Designing a minibinder against a bacterial DUF2442 domain-containing protein

A loop tyrosine is the landmark of this site on the target, a bacterial DUF2442 domain-containing protein. The site also includes an acidic strand, a helix bearing tryptophan and lysine, and the N-terminal tail. All structures and binding changes described here come from a computer model's assessment of each variant's interface, and none is measured.

Target sequence: MQTTKPLTATGIRTSPAGLTIELENRAISIAWDSCSPRLIGATPEQRCEAALSPGGYGIHWPLLDEDLSIAWLAKQAAIN

Starting minibinder, 81 residues: SLRRYRLFLPSIGEPINNVVIEVEIDGEPARPVVMSVEGDTVVLRDLDGRLVASFPLSEYREAVERARRELRQVVDVEVPQ

A model of the two together, with the target as the first chain:
């Protein structure tokens, strides 16, 4: 019927090309222009300062005051 | 005073159908909950089925529209206590 667990990340990495989200059994890479408008317009320093939440559900960029959902990002990556 | 819920959804604006999400309540670290609609109320239950929070469906719908206008990817619901 159902058996859905929350998608959570175990780690994140940033690079000039984009954001990489590490999951338990795989990784997802997302270009910056697929993450959000605030990240499209950001400098490398602003993009690099990213923190994964303790439970792995979200990412916060303090220099941009941006928050993204790991579940949302994974869905965006599947579409693209 | 207001109670603030930040909802980390896999999709914004889709019908609520027992979806598992993470919620931050008043800025505290998020916890996993099952989000559903019961009547005109959004209900958040933990994975054991215990009630964590509830708020009017109208407040949720307003928060979704606000997130869309502001190009936010999280939904912030604020309700009076």
């Amino acid at each position: 019927m159902q058996t859905t667990k929350p998608l959570t990340a175990t780690g994140i990495r940033t690079s000039p090309a984009g954001l990489t989200i590490e999951l338990e059994n795989r990784a997802i890479s997302i270009a910056w222009d697929s993450c959000s408008p605030r990240l499209i317009g950001a400098t490398p320093e602003q993009r690099c300062e990213a923190a994964l939440s303790p439970g792995g559900y979200g990412i916060h960029w303090p220099l941009l005051d941006e928050d993204l959902s790991i579940a949302w990002l994974a869905k965006q990556a599947a579409i693209n | 005073s207001l109670r603030r819920y930040r909802l980390f959804l896999p999709s914004i604006g889709e019908p609520i159908n027992n979806v598992v999400i993470e919620v931050e309540i008043d800025g505290e670290p998020a916890r996993p909950v099952v989000m559903s609609v019961e009547g005109d109320t959004v209900v958040l239950r933990d994975l054991d089925g215990r009630l964590v929070a509830s708020f009017p469906l109208s407040e949720y719908r307003e928060a979704v529209e606000r997130a869309r206008r502001e190009l936010r990817q999280v939904v912030d619901v604020e309700v009076p206590q």

At the start, binder Phe8, Glu22, Glu24 and Ala30 gather around target Tyr57, while binder Arg6 and Arg72 form salt bridges with target Asp67. Each round edits the working design, meaning the best binder so far. Edits always name binder residues.

1. Q: On the second strand, Glu24 lies against target Tyr57 and hydrogen-bonds to it. What does Glu24→Arg do? A: It is expected to enhance affinity and is kept. Arg24 forms a salt bridge with target Asp67 and both touches and hydrogen-bonds to target His60, though binder Leu9 loses a backbone hydrogen bond. A positive charge probably suits the acidic strand better than a negative one.

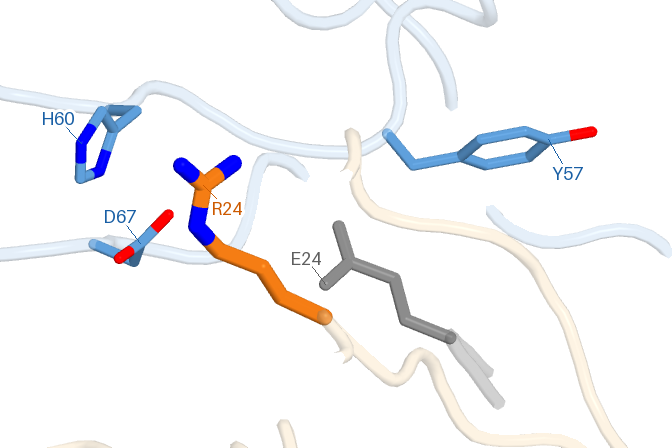
Glu24→Arg beside target Tyr57, His60 and Asp67, with the old side chain gray, the new one orange and target residues blue. The close-ups each come from a single predicted structure, whose polar contacts are dashed; the text follows the consensus of the predictions, so the two can differ.

2. Q: Loop residue Arg72 pairs with target Glu66 and rests against the like-charged target Arg38. What follows from Arg72→Lys? A: A large reduction in affinity is expected, so Arg72 stays. The binder can no longer be placed reliably. Lysine preserves the charge, which suggests that arginine's reach or its broad, hydrogen-bonding guanidinium group matters.

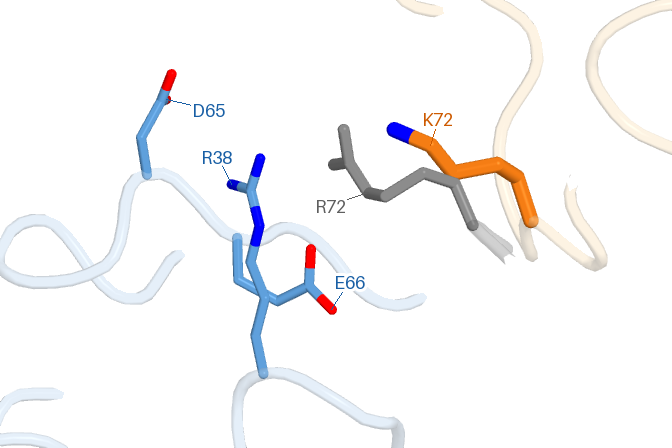
Arg72→Lys with target Arg38, Asp65 and Glu66.

3. Q: First-strand Arg6 bridges target Asp65 and Asp67, and third-strand Pro32 touches target Tyr57. How does Arg6→Lys/Pro32→Phe fare? A: The pair is expected to reduce affinity sharply and is dropped. No dependable bound arrangement emerges. Lysine may span the aspartates poorly, or phenylalanine may crowd the tyrosine.

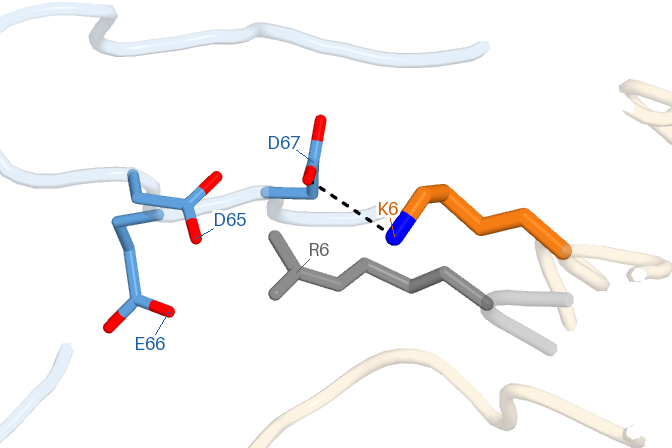
Arg6→Lys with target Asp65, Glu66 and Asp67.

4. Q: In the loops, Ala30 grazes target Ser53 and Val74 sits against target Asp67. What about Ala30→Ser/Val74→Ser? A: Enhanced affinity is expected, and both join the working design. The serines make only light contact, while binder Asn18 gains a backbone hydrogen bond with target Thr4. Removing a greasy group beside an aspartate may help, but neither edit is tested alone.

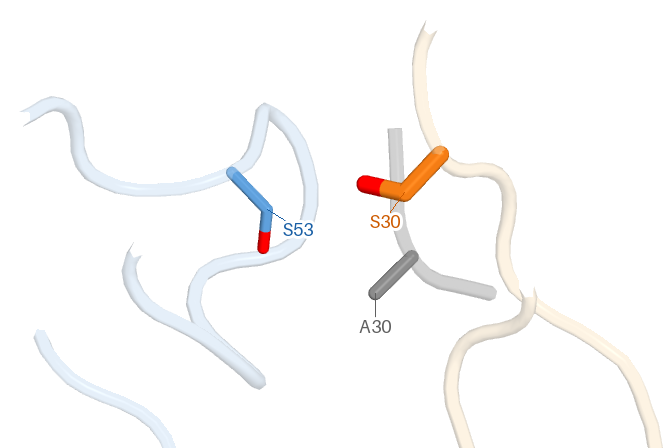
Ala30→Ser near target Ser53.

5. Q: Ser30 brushes target Ser53, and Arg68, in the binder's helix, has no lasting target contact. What comes of Ser30→Ala/Arg68→Leu? A: These edits are expected to reduce affinity and are set aside. Ala30 skims target Ser53 and Pro54, Leu68 stays off the interface, and binder Arg72 stops resting on target Arg38. The contacts do not reveal which edit is responsible.

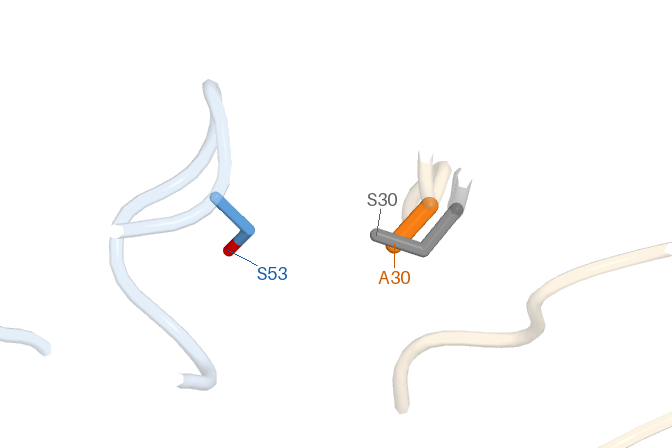
Ser30→Ala near target Ser53.

6. Q: Loop residues Ile12 and Leu71 just reach target Trp72 and Pro37, respectively. What does Ile12→Pro/Leu71→Glu change? A: It is expected to enhance affinity, and both edits carry forward. Pro12 remains peripheral, Glu71 makes a backbone hydrogen bond to target Arg38, and binder Ser11 hydrogen-bonds to target Lys75. Better positioning of either loop could account for the gain.

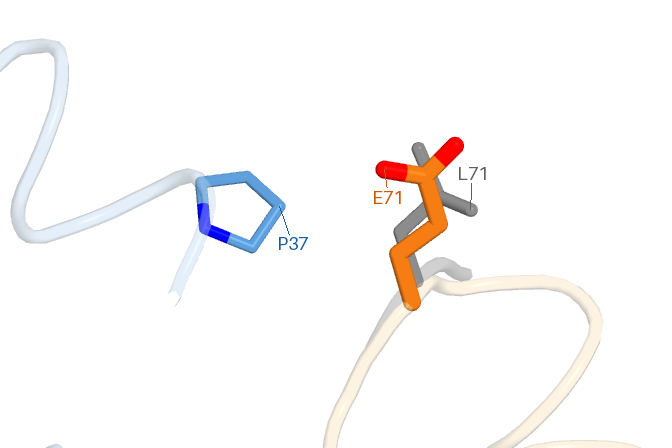
Leu71→Glu near target Pro37.

7. Q: Leu9 skims target Ser69 and Trp72, Asn18 pairs backbones with target Thr4, Pro32 meets target Tyr57, and Glu71 bonds to target Arg38. How does Leu9→Lys/Asn18→Ser/Pro32→Lys/Glu71→Met compare? A: Expected affinity is greatly reduced, and none is kept. Lys32 still meets the tyrosine and Met71 lies on target Pro37, but Ser18 and binder Val34 lose the target's tail. A looser hold there may contribute.

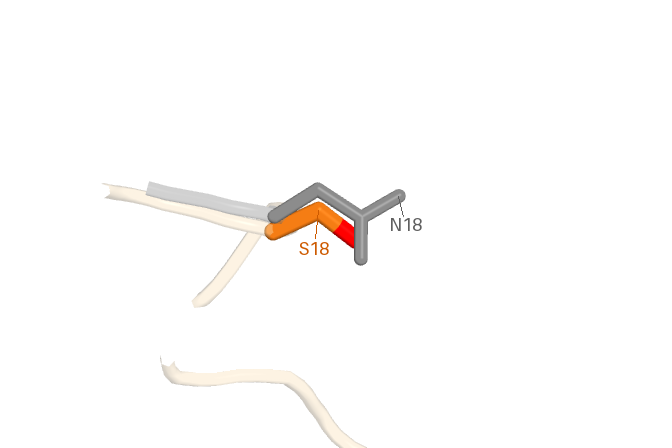
Asn18→Ser, with the old binder overlaid on the new pose and no target residue near enough to draw.

8. Q: First-strand Arg4 makes only glancing contact with target Asp65. What is the effect of Arg4→Phe? A: It is expected to reduce affinity, so Arg4 remains. Phe4 finds no regular partner, and backbone hydrogen bonds to target Lys75 and Arg38 disappear elsewhere. Even a loosely placed positive charge may help near the acidic strand.

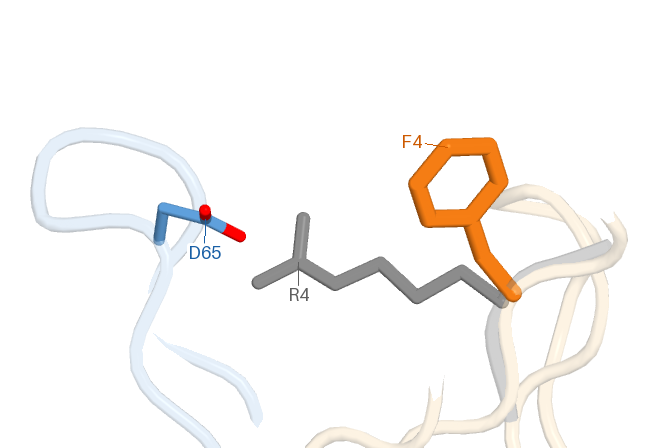
Arg4→Phe near target Asp65.

9. Q: Leu9 brushes target Ser69 and Trp72, Asn17 grazes target Thr4, Asn18 bonds to that threonine, and Pro32 touches target Tyr57. What does Leu9→Asn/Asn17→Lys/Asn18→Val/Pro32→Trp bring? A: A steep reduction in affinity is expected, and the set is discarded. Asn9 meets target Trp72 and Trp32 spreads over target Lys5, Pro6 and Tyr57, but Lys17 and Val18 lose contact. The added bulk may shift the tail and spoil its backbone pairing.

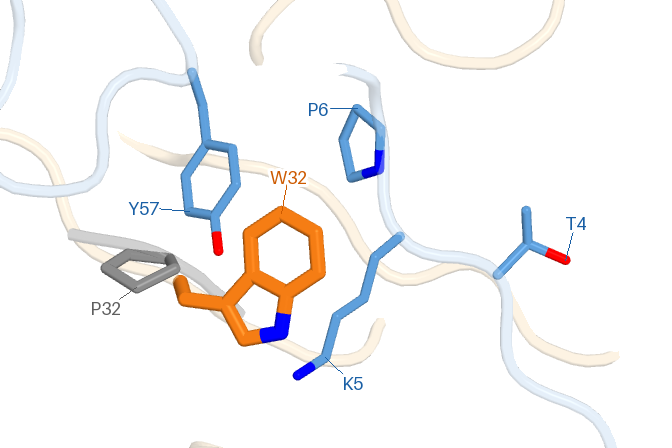
Pro32→Trp with target Thr4, Lys5, Pro6 and Tyr57.

10. Q: Glu38 and Glu78 lie on the third and sixth strands, neither in regular contact with the target. What happens with Glu38→Ile/Glu78→Pro? A: Together they are expected to reduce affinity greatly and are not adopted. Neither new residue engages the target, yet binder Pro10 loses target Pro6, Ala71 and Lys75. Proline lacks a backbone NH and may distort its strand, but direct contacts offer no explanation.

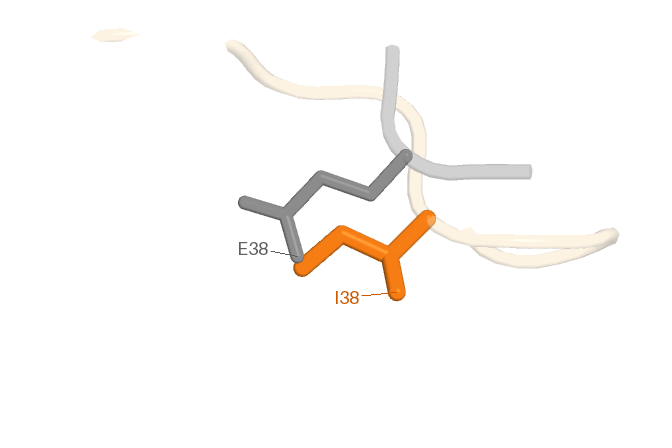
Glu38→Ile, with no target residue close enough to show.

11. Q: Asn17 grazes target Thr4, while loop residue Gln73 lies on target Leu68 and Trp72 and hydrogen-bonds to the backbone of target Ser69. How does Asn17→Thr/Gln73→Asn perform? A: Reduced affinity is expected, leaving the working design unchanged. Thr17 loses touch, and Asn73 keeps the packing without the hydrogen bond. The shorter amide may lack the necessary reach, though either edit could contribute.

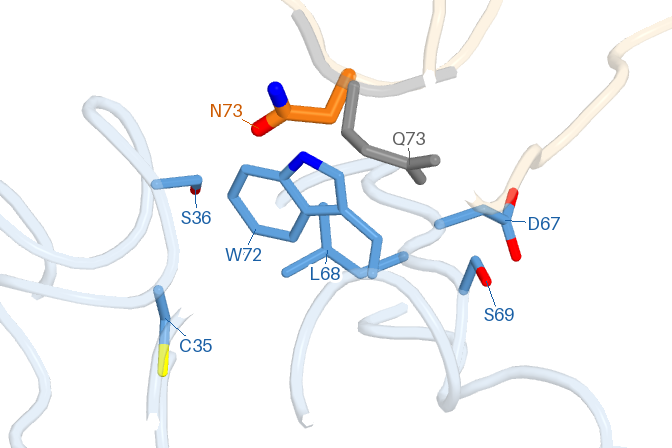
Gln73→Asn with target residues including Leu68, Ser69 and Trp72.

12. Q: Loop residues Pro10 and Ser11 hydrogen-bond to target Lys75, and Pro10 also touches target Pro6 and Ala71. Binder Gly13 and Glu38 have no regular target partners. What does Pro10→Glu/Ser11→Asp/Gly13→Asp/Glu38→Ile do? A: It is expected to enhance affinity, and all four are kept. Glu10 lies against target Ala71 and Lys75, and Asp11 forms a salt bridge with that lysine. An acidic loop plausibly complements its charge, though no edit is isolated. The acceptance of Ile38 here points toward Pro78 as the trouble in round 10.

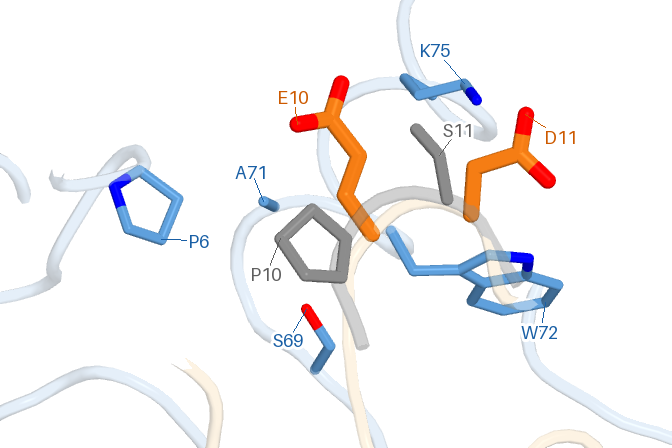
Pro10→Glu/Ser11→Asp with target residues including Ala71, Trp72 and Lys75.

13. Q: Arg6 forms salt bridges with target Asp65 and Asp67 and also bonds to the former's backbone. What follows from Arg6→His? A: This edit is expected to reduce affinity severely, so Arg6 stays. The binder's placement becomes uncertain. Histidine is shorter and mostly neutral, and together with round 3 this suggests a need for arginine's shape as well as its charge.

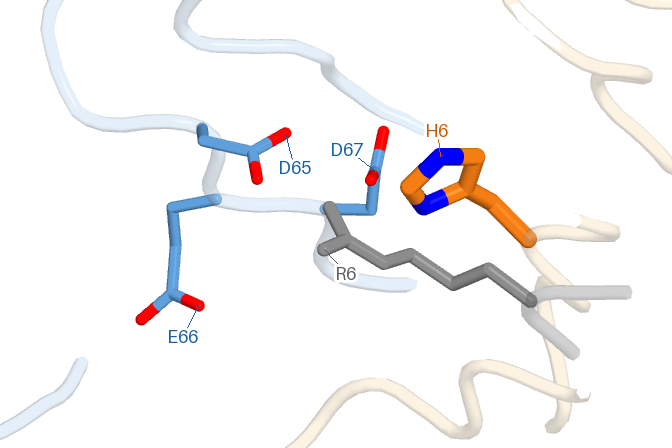
Arg6→His with target Asp65, Glu66 and Asp67.

14. Q: Glu10 and Asp11 engage target Lys75, Asn18 pairs with target Thr4, and Glu22 bonds to target Ser53 while touching target Tyr57. What about Glu10→Trp/Asp11→Lys/Asn18→Gln/Glu22→Asn? A: Expected affinity falls a long way, and the set is dropped. Trp10 touches target Ala71 and Asn22 bonds to the tyrosine's backbone, but the salt bridge to target Lys75 and the backbone pairing with target Thr4 vanish. Charge reversal and a released tail are both plausible causes.

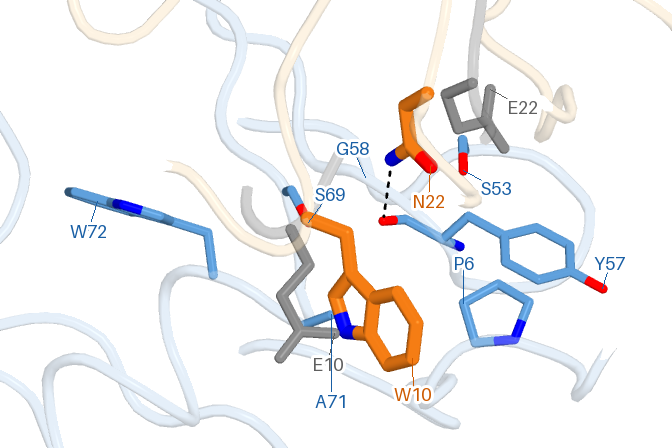
Glu10→Trp/Glu22→Asn with target residues including Ser53, Tyr57 and Ala71.

15. Q: Third-strand Val34 rests against target Thr3. What does Val34→Asn change? A: Affinity is expected to stay about the same, and the working design retains valine. Asn34 makes no lasting contact, so this touch near the tail's tip probably contributes little.

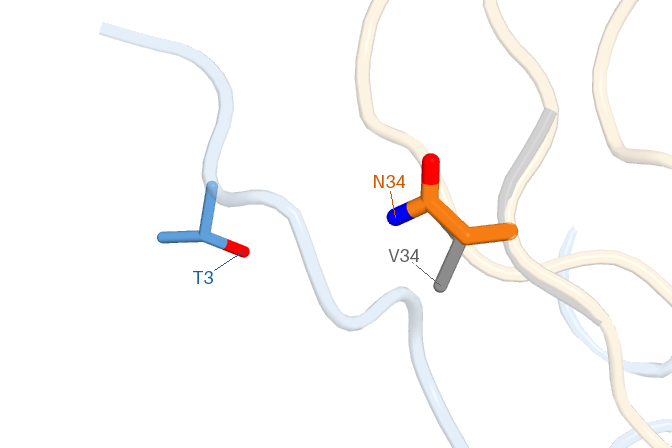
Val34→Asn near target Thr3.

16. Q: Ser74 only brushes target Asp67. How does Ser74→Arg fare? A: It is expected to reduce affinity sharply and is not kept. Arg74 forms salt bridges with target Asp65 and Asp67 and bonds to the former's backbone, while binder Arg6 loses that backbone bond and its hold on target Asp67. The two arginines appear to compete for one site.

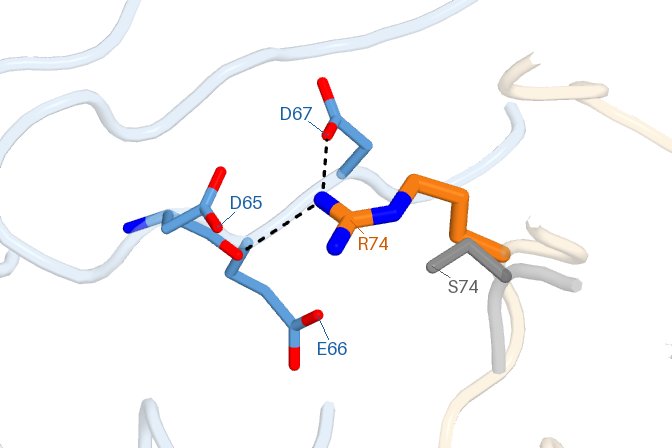
Ser74→Arg with target Asp65, Glu66 and Asp67.

17. Q: Arg6 bridges the target's aspartates, Phe8 covers target Gly58, Asp67 and Leu68, and binder Val19 and Val34 touch the target's tail. What comes of Arg6→Thr/Phe8→Trp/Val19→Leu/Val34→Leu? A: Greatly reduced affinity is expected, and all four are discarded. Thr6 touches target Asp67 without a salt bridge, Trp8 reaches target Ser53, and neither leucine holds the tail, whose backbone pairing is lost. Removing Arg6 is a likely cause, though perhaps not the only one.

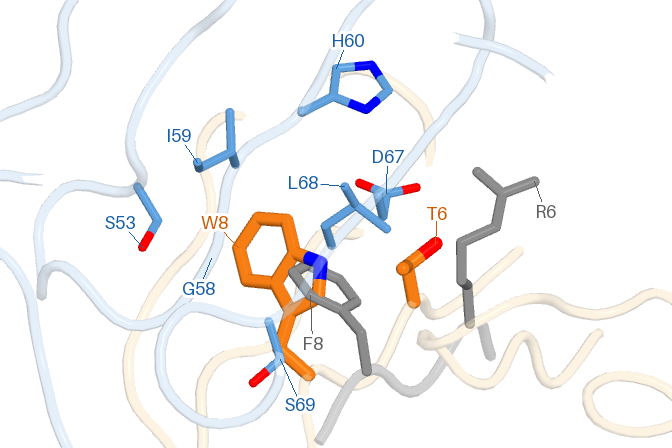
Phe8→Trp/Arg6→Thr with target residues including Ser53, Gly58 and Asp67.

18. Q: Phe8 lies across the target's strands, Glu10 and Asp11 meet target Lys75, and Asn18 pairs with target Thr4. What is the effect of Phe8→Trp/Glu10→Ile/Asp11→Glu/Asn18→Asp? A: The combination is expected to reduce affinity greatly and is dropped. Trp8 shifts onto target Pro6, Tyr57 and Ser69, Ile10 disengages, Glu11 lacks the salt bridge, and Asp18 merely grazes target Met1. Binder Arg24 also loses its hydrogen bond to target His60. Several losses probably add up.

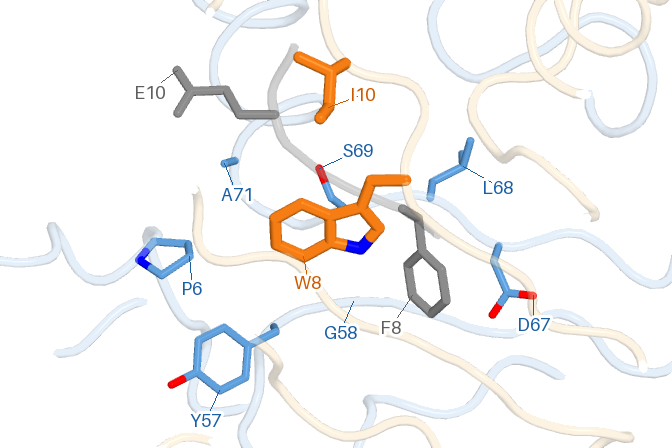
Phe8→Trp/Glu10→Ile with target residues including Pro6, Tyr57, Ser69 and Ala71.

The best design is the one reached in round 12, with predicted affinity far above that of the start. It carries Pro10→Glu/Ser11→Asp/Ile12→Pro/Gly13→Asp/Glu24→Arg/Ala30→Ser/Glu38→Ile/Leu71→Glu/Val74→Ser, and its interface is modelled with confidence.

Final sequence: SLRRYRLFLEDPDEPINNVVIEVRIDGEPSRPVVMSVIGDTVVLRDLDGRLVASFPLSEYREAVERARREERQSVDVEVPQ

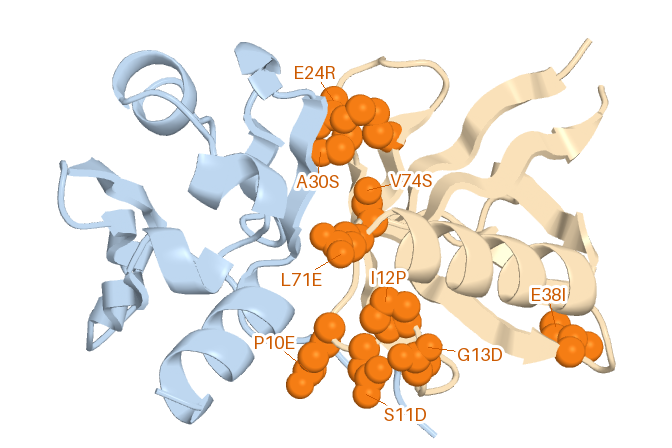
The final complex, with the target pale blue, the binder pale orange and side chains that differ from the start as orange spheres.

Against this target, the predictions favor arginines at binder positions 6, 24 and 72, facing the acidic run of target Asp65, Glu66 and Asp67. Each has the support of a single-edit comparison. Evidence from combined edits is less direct, but favors phenylalanine at binder position 8, acidic residues at 10 and 11 beside target Lys75, and a small side chain at binder position 74. The preferred model also pairs the backbones of binder Asn18 and Val20 with target Thr4, sets binder Glu22 and Pro32 against target Tyr57, and lays binder Gln73 on target Leu68 and Trp72.

The predictions argue against replacing binder Arg6 or Arg72, trading Arg4 for an aromatic ring, or adding a competing arginine at position 74. More tentatively, they disfavor tryptophan at 8, larger residues at 32, proline in the sixth strand, and changes that release the target's tail from its backbone pairing. A new contact tends to be favored when it leaves the central ones in place.